# Side-chain preferences of a minibinder against a Chitinophagaceae DNA glycosylase

The starting design was a helical minibinder of 78 residues, modelled with its first two helices lying across loops of the target, a DNA-formamidopyrimidine glycosylase family protein from Chitinophagaceae. All structures and binding effects described here were computed, and none was measured.

Target sequence: MPEGPSIIILKELLLPFKNRKVMAASGYAKIDIKNLLNKKITDIKSWGKHTLICFNGFTIRIHLMMFGSYRINEEKEKANPTLRLEFSKGERINFYTCAVKILEEPLDDI

Starting design: NEYEEDLEYLVEENLEVAYQYLKNIEEYGTYDKFSEEFFLSQIQKLKKKKESPIVRKVKKKIKSVLSKLRRKRRRKKQ

Predicted starting complex, target first:
């Protein structure tokens, strides 16, 4: 699994979602998924093996691990996402087999 | 080593993702990245958890993967 380049590519692919509002969210992640509704992404960052989807007051931390994957504006067959974020115009970010955590502290804590 | 760290974390924190991780281990045949002792330890951890469909599914999958690892090692001895 090419972790380093994949994390950089993921950050770049997610940057267009900066300043976009989450219209719906779902998945198996053990986070308060309903709290993501109507929240606007303020930044996309990377830290080590983690990708950070930043909001006002909290951040979603994604770690792909050895088997994690993602799809943007498409769905992976025969898989339910760990986390799916939906946006206007039918756009979506889907994460599969990832560790997902909410960081509720300021980003300088990363 | 990272495989064991990932699965150990997932068994503790998110059994649904642990199950999917185990399916990938099975699909890609990466059993040799794990010790038998590791799989046995995770089974013991799961026995201590409150029984549920997902706990049962994960235990069953680990046992299945462990069985495949043991068969592979026996064949190499022949």
């Amino acid at each position: 699994m090419p972790e380093g380049p994949s994390i950089i590519i993921l950050k770049e692919l997610l940057l267009p979602f900066k300043n976009r509002k989450v219209m719906a969210a779902s998945g198996y992640a053990k986070i308060d998924i309903k709290n993501l509704l109507n929240k606007k992404i303020t930044d996309i960052k990377s830290w080590g093996k983690h990708t950070l989807i930043c909001f006002n007051g909290f951040t979603i931390r994604i770690h792909l691990m050895m088997f994690g994957s993602y799809r943007i504006n498409e769905e992976k067959e025969k898989a339910n996402p760990t986390l799916r974020l939906e946006f206007s115009k039918g756009e979506r970010i889907n994460f599969y087999t990832c560790a997902v955590k909410i960081l509720e502290e300021p980003l300088d804590d990363i | 080593n990272e495989y064991e760290e990932d699965l150990e974390y997932l068994v503790e924190e998110n059994l649904e993702v642990a199950y999917q991780y185990l399916k990938n281990i099975e699909e890609y045949g990466t059993y040799d990245k794990f010790s038998e002792e590791f799989f046995l330890s995770q089974i013991q951890k799961l026995k201590k958890k409150k029984e549920s469909p997902i706990v049962r599914k994960v235990k069953k999958k680990i046992k299945s993967v462990l069985s495949k690892l043991r068969r592979k090692r026996r064949r190499k001895k022949q």

On binder helix 1, Y3, D6 and L10 covered a hydrophobic target loop comprising M65, M66 and F67, while E2 formed a salt bridge with target K49. In the binder's connecting loop, N14 met target Y28 and K30. Along helix 2, E16 rested on target Y28, V17 and Y21 met target T97, and Y21, N24, I25 and the binder's own Y28 gathered around target F67.

## Helix 1 and the methionine loop

Trial 1 combined the binder substitutions D6E and K77N and ranked far worse than the starting design. D6 had lain against target M65 and hydrogen-bonded to the backbone of M66, whereas K77 had no stable contact. The variant could not be placed reliably on the target, and the effects of its two substitutions could not be separated.

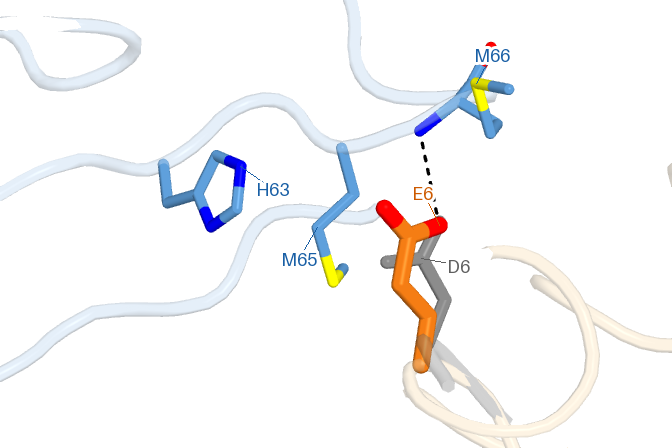
D6E beside target H63, M65 and M66, with the old side chain in gray, the new one in orange and target residues in blue. Throughout, dashed lines are the polar contacts of just the one model drawn; the text counts only contacts that most of the models share.

In trial 2, Y3W with E16H was predicted to be very harmful. Y3 had rested on target M66 and F67, and E16 on target Y28, but no dependable arrangement emerged for their replacements. The larger indole may have fitted poorly, or the acid at position 16 may have been missed.

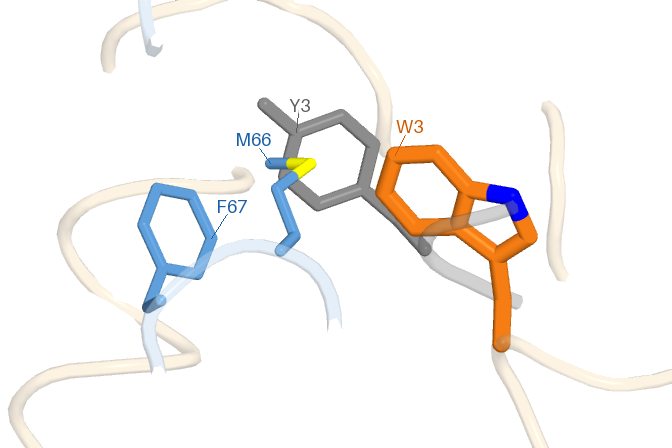
Y3W beside target M66 and F67.

L10V and E13Y, paired in trial 3, also ranked far worse. L10 had contacted target M65, while E13 only grazed target K30. The variant's placement was uncertain; valine's shorter reach and lower helix propensity offer one explanation, and the bulk of tyrosine another.

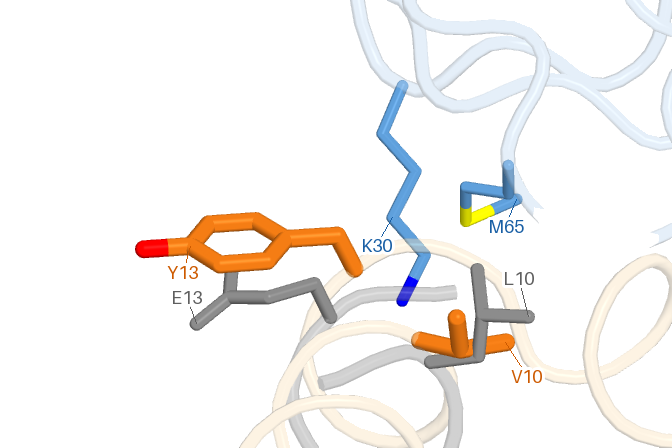
E13Y and L10V near target K30 and M65, with the variant superimposed on the earlier design's pose.

Trial 4 introduced E2L alone, which was predicted to be strongly harmful. E2 had sat near the like charge of target E3, but it also touched target M66 and paired with K49. With leucine there was no convincing complex, suggesting that the carboxylate's favorable interactions outweighed the repulsion. The starting design remained the current lead.

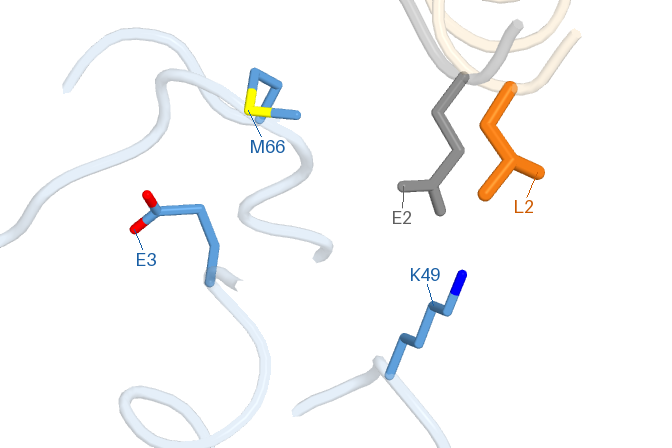
E2L with target E3, K49 and M66.

## The methionine loop and the binder's periphery

G29Q, in trial 5, ranked better and became the current lead. Neither glycine nor glutamine at this binder loop position held a steady contact with the target, although binder Y9 now reached target K101. Replacing a flexible glycine may have adjusted how the helices sat, but the local contacts did not explain the gain.

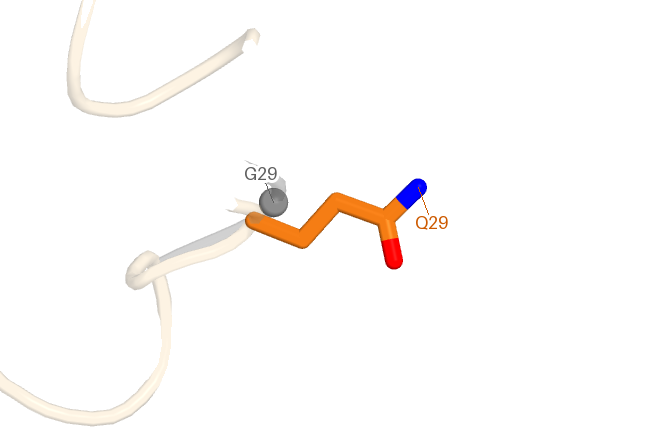
G29Q, with no target residue near enough to be drawn.

Trial 6 added D6E by itself and ranked worse than the current lead. Glutamate kept both the packing against target M65 and the hydrogen bond to the M66 backbone. The extra methylene thus brought no new contact, and the reason for the decline was unclear.

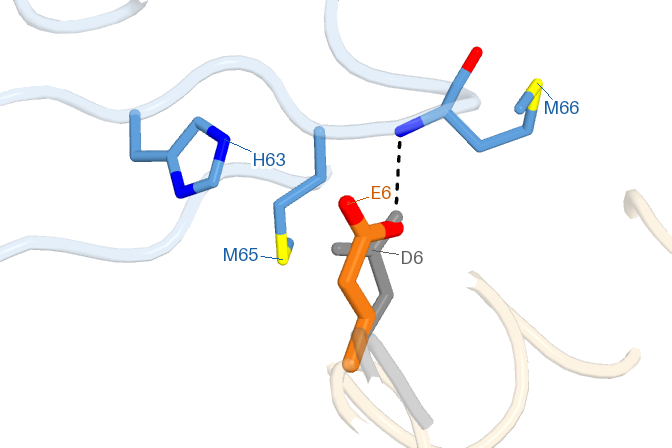
D6E next to target H63, M65 and M66.

When trial 7 coupled D6E with E36D, the design ranked far worse. The contacts of D6 with target M65 and M66 gave way to an unresolved interface. E36 had no steady target contact, yet comparison with trial 6 pointed to an added cost from E36D, perhaps because aspartate supports helix 3 less well.

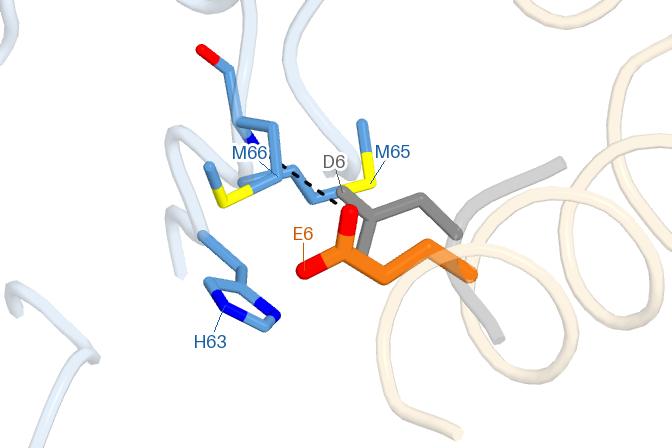
D6E and the neighboring target residues H63, M65 and M66.

Trial 8, Y3R with E13R, was predicted to be very harmful. It removed the aromatic ring from target M66 and F67 and put a positive charge where E13 had brushed target K30. Either change could have been unfavorable, and no trustworthy placement was obtained.

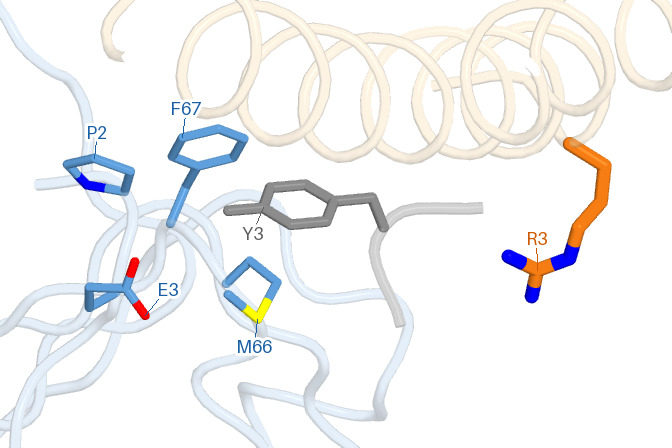
Y3R near target P2, E3, M66 and F67, with the variant overlaid on the earlier design's pose.

In trial 9, D6E together with K23E ranked better, and both were carried forward. E6 kept the contacts of D6 and also packed against target M66, which binder E2 ceased to touch in this model. On helix 2, V17 gained target T82, while Q20 met target Y28 and hydrogen-bonded to the backbone of target N80. Comparison with trial 6 indicated that K23E helped when E6 was present. Its effect was presumably indirect, since position 23 had no stable target contact before or after.

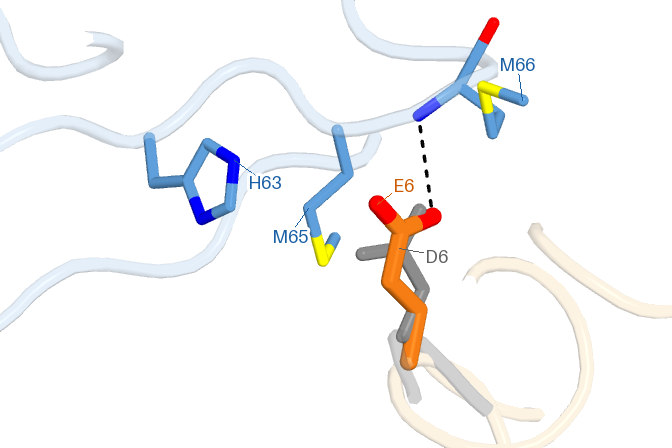
D6E shown against target H63, M65 and M66.

The E4K and E51D pair of trial 10 was predicted to be helpful and joined the current lead. Neither position engaged the target steadily in either form, and binder Y21 lost its contact with target M65. The contacts did not account for the improvement, nor could it be assigned to one substitution.

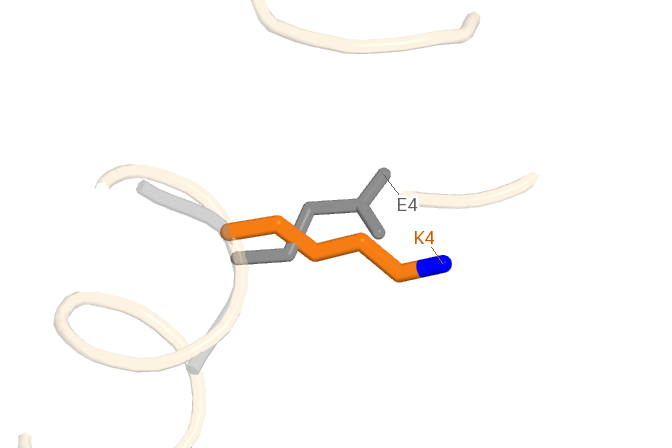
E4K, with no target residue within drawing distance.

## Helix 2 and the surface around target F67

Trial 11 introduced Y21W and N24W and ranked far worse than the current lead. Y21 had lain against target F67 and T97, and N24 against F67. The variant had no well-defined position on the target, possibly because two indoles on successive helical turns crowded this surface.

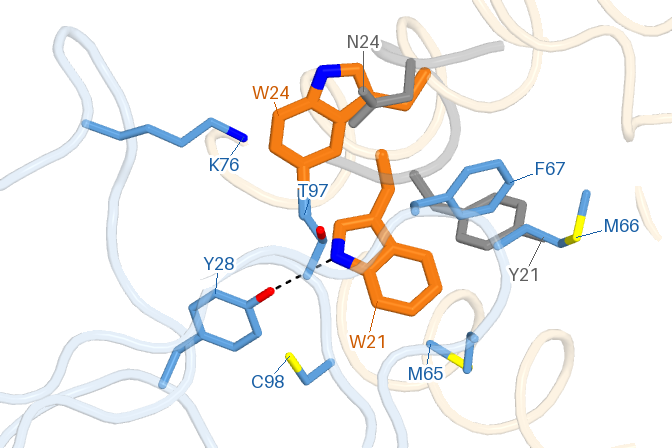
Y21W and N24W among target Y28, M65, M66, F67, K76, T97 and C98.

E6I with Y21L, in trial 12, was predicted to be severely harmful. Isoleucine cannot reproduce the side-chain hydrogen bond from E6 to the backbone of target M66, and leucine lacks the ring that had met target F67 and T97. Either loss might explain why no reliable complex was modelled.

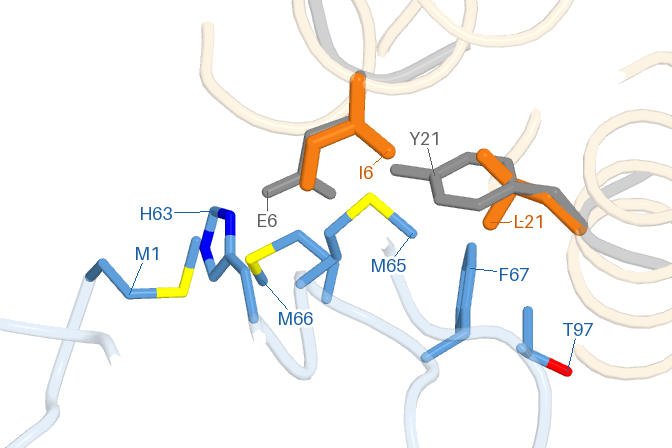
E6I and Y21L near target M1, H63, M65, M66, F67 and T97, with the variant superimposed on the earlier design's pose.

With Q20Y and N24P, trial 13 ranked far worse. Q20 had engaged target Y28 and the N80 backbone, and N24 had touched target F67; the new contacts could not be established. Proline lacks the amide hydrogen that a helix needs and may have distorted helix 2, although losing the glutamine could also have mattered.

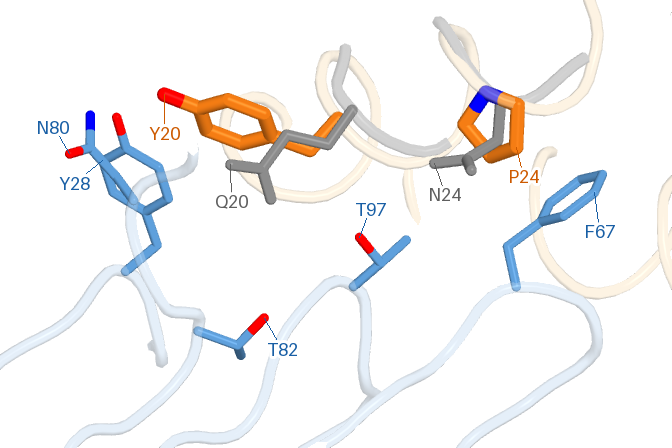
Q20Y and N24P near target Y28, F67, N80, T82 and T97, with the variant overlaid on the earlier design's pose.

Trial 14 combined E13V and I25E, a pairing predicted to be very harmful. E13 had been at the margin of target K30, whereas I25 had offered a hydrophobic surface to target F67. The variant's position was indeterminate. A carboxylate would be expected to suit the phenyl ring poorly, but valine might also have weakened helix 1.

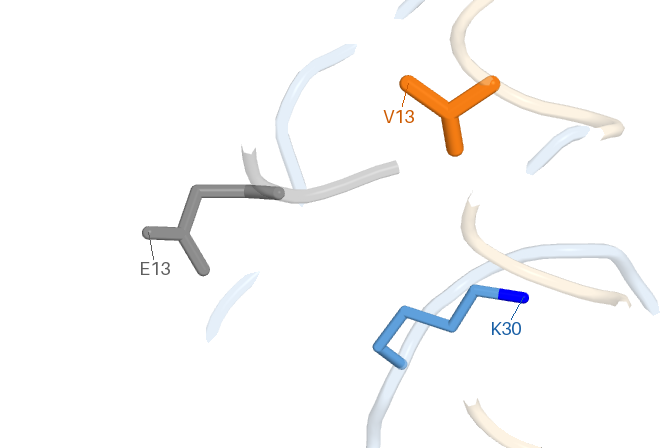
E13V near target K30, with the variant placed on the earlier design's pose.

## The region around target Y28, K30 and T97

N14D, the sole substitution in trial 15, ranked far worse. N14 had hydrogen-bonded to the backbone of target Y28; D14 bonded to the backbone of target K30 instead, while still packing against that residue. Binder V17 gained target Y28 and binder Y21 regained target M65. However, binder E6 no longer packed against target M66, Y9 left target K101, and E16 lost the salt bridge it made with target K30 in the current lead. Aspartate cannot donate a side-chain hydrogen bond as asparagine can, so the change of partner plausibly shifted the wider interface.

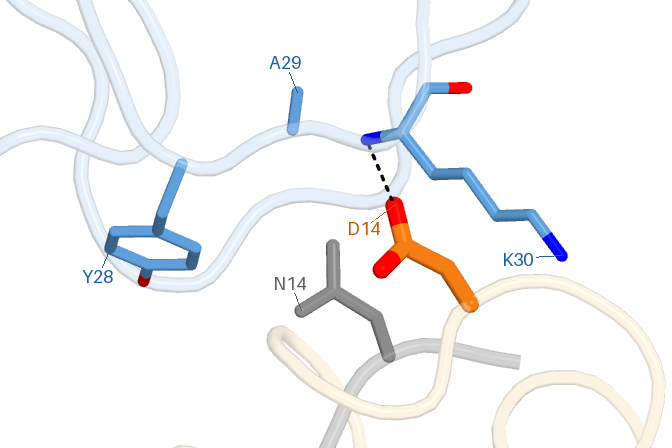
N14D beside target Y28, A29 and K30.

In trial 16, V17A was predicted to be strongly harmful. Valine had fitted against target T82 and T97, and the alanine variant found no dependable placement. The small branched side chain probably filled space between the threonines that a lone methyl group could not.

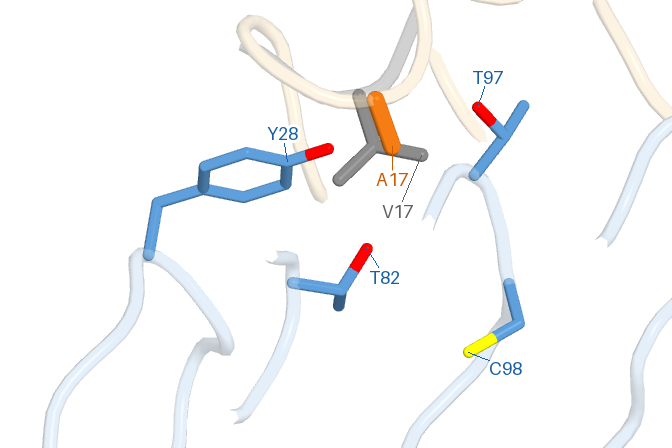
V17A with target Y28, T82, T97 and C98.

## The interface as a whole

The best design was that of trial 10, carrying E4K, D6E, K23E, G29Q and E51D. It ranked far better than the starting design, and its interface was predicted with confidence.

Final design: NEYKEELEYLVEENLEVAYQYLENIEEYQTYDKFSEEFFLSQIQKLKKKKDSPIVRKVKKKIKSVLSKLRRKRRRKKQ

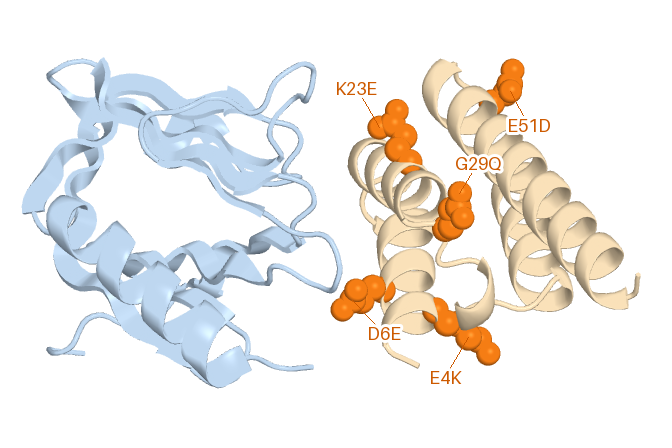
The whole final complex, with the target in pale blue, the binder in pale orange and side chains that differ from the start as orange spheres.

The predictions favored a binder that covered the target's M65 to F67 loop with largely hydrophobic surfaces: Y3 and L10 from helix 1, and Y21, I25 and Y28, alongside the small polar N24, from helix 2. These positions were changed only in pairs or not at all, so their individual requirements remain tentative. Single substitutions gave firmer support to glutamate at binder position 2, an amide at 14 for the backbone of target Y28, and valine at 17 for target T82 and T97.

Around this core, the favored design used an acid at position 6 to engage the backbone of target M66, with glutamate preferred only in the company of K23E. Binder Y9 met target K101, E16 paired with target K30, and Q20 bonded to the backbone of target N80. The predictions disfavored leucine at 2, aspartate at 14 and alanine at 17, as well as combinations that brought tryptophan, proline or charge to the positions facing target F67. They favored preserving the chemistry of the contact face while varying residues outside it, although not every peripheral change helped.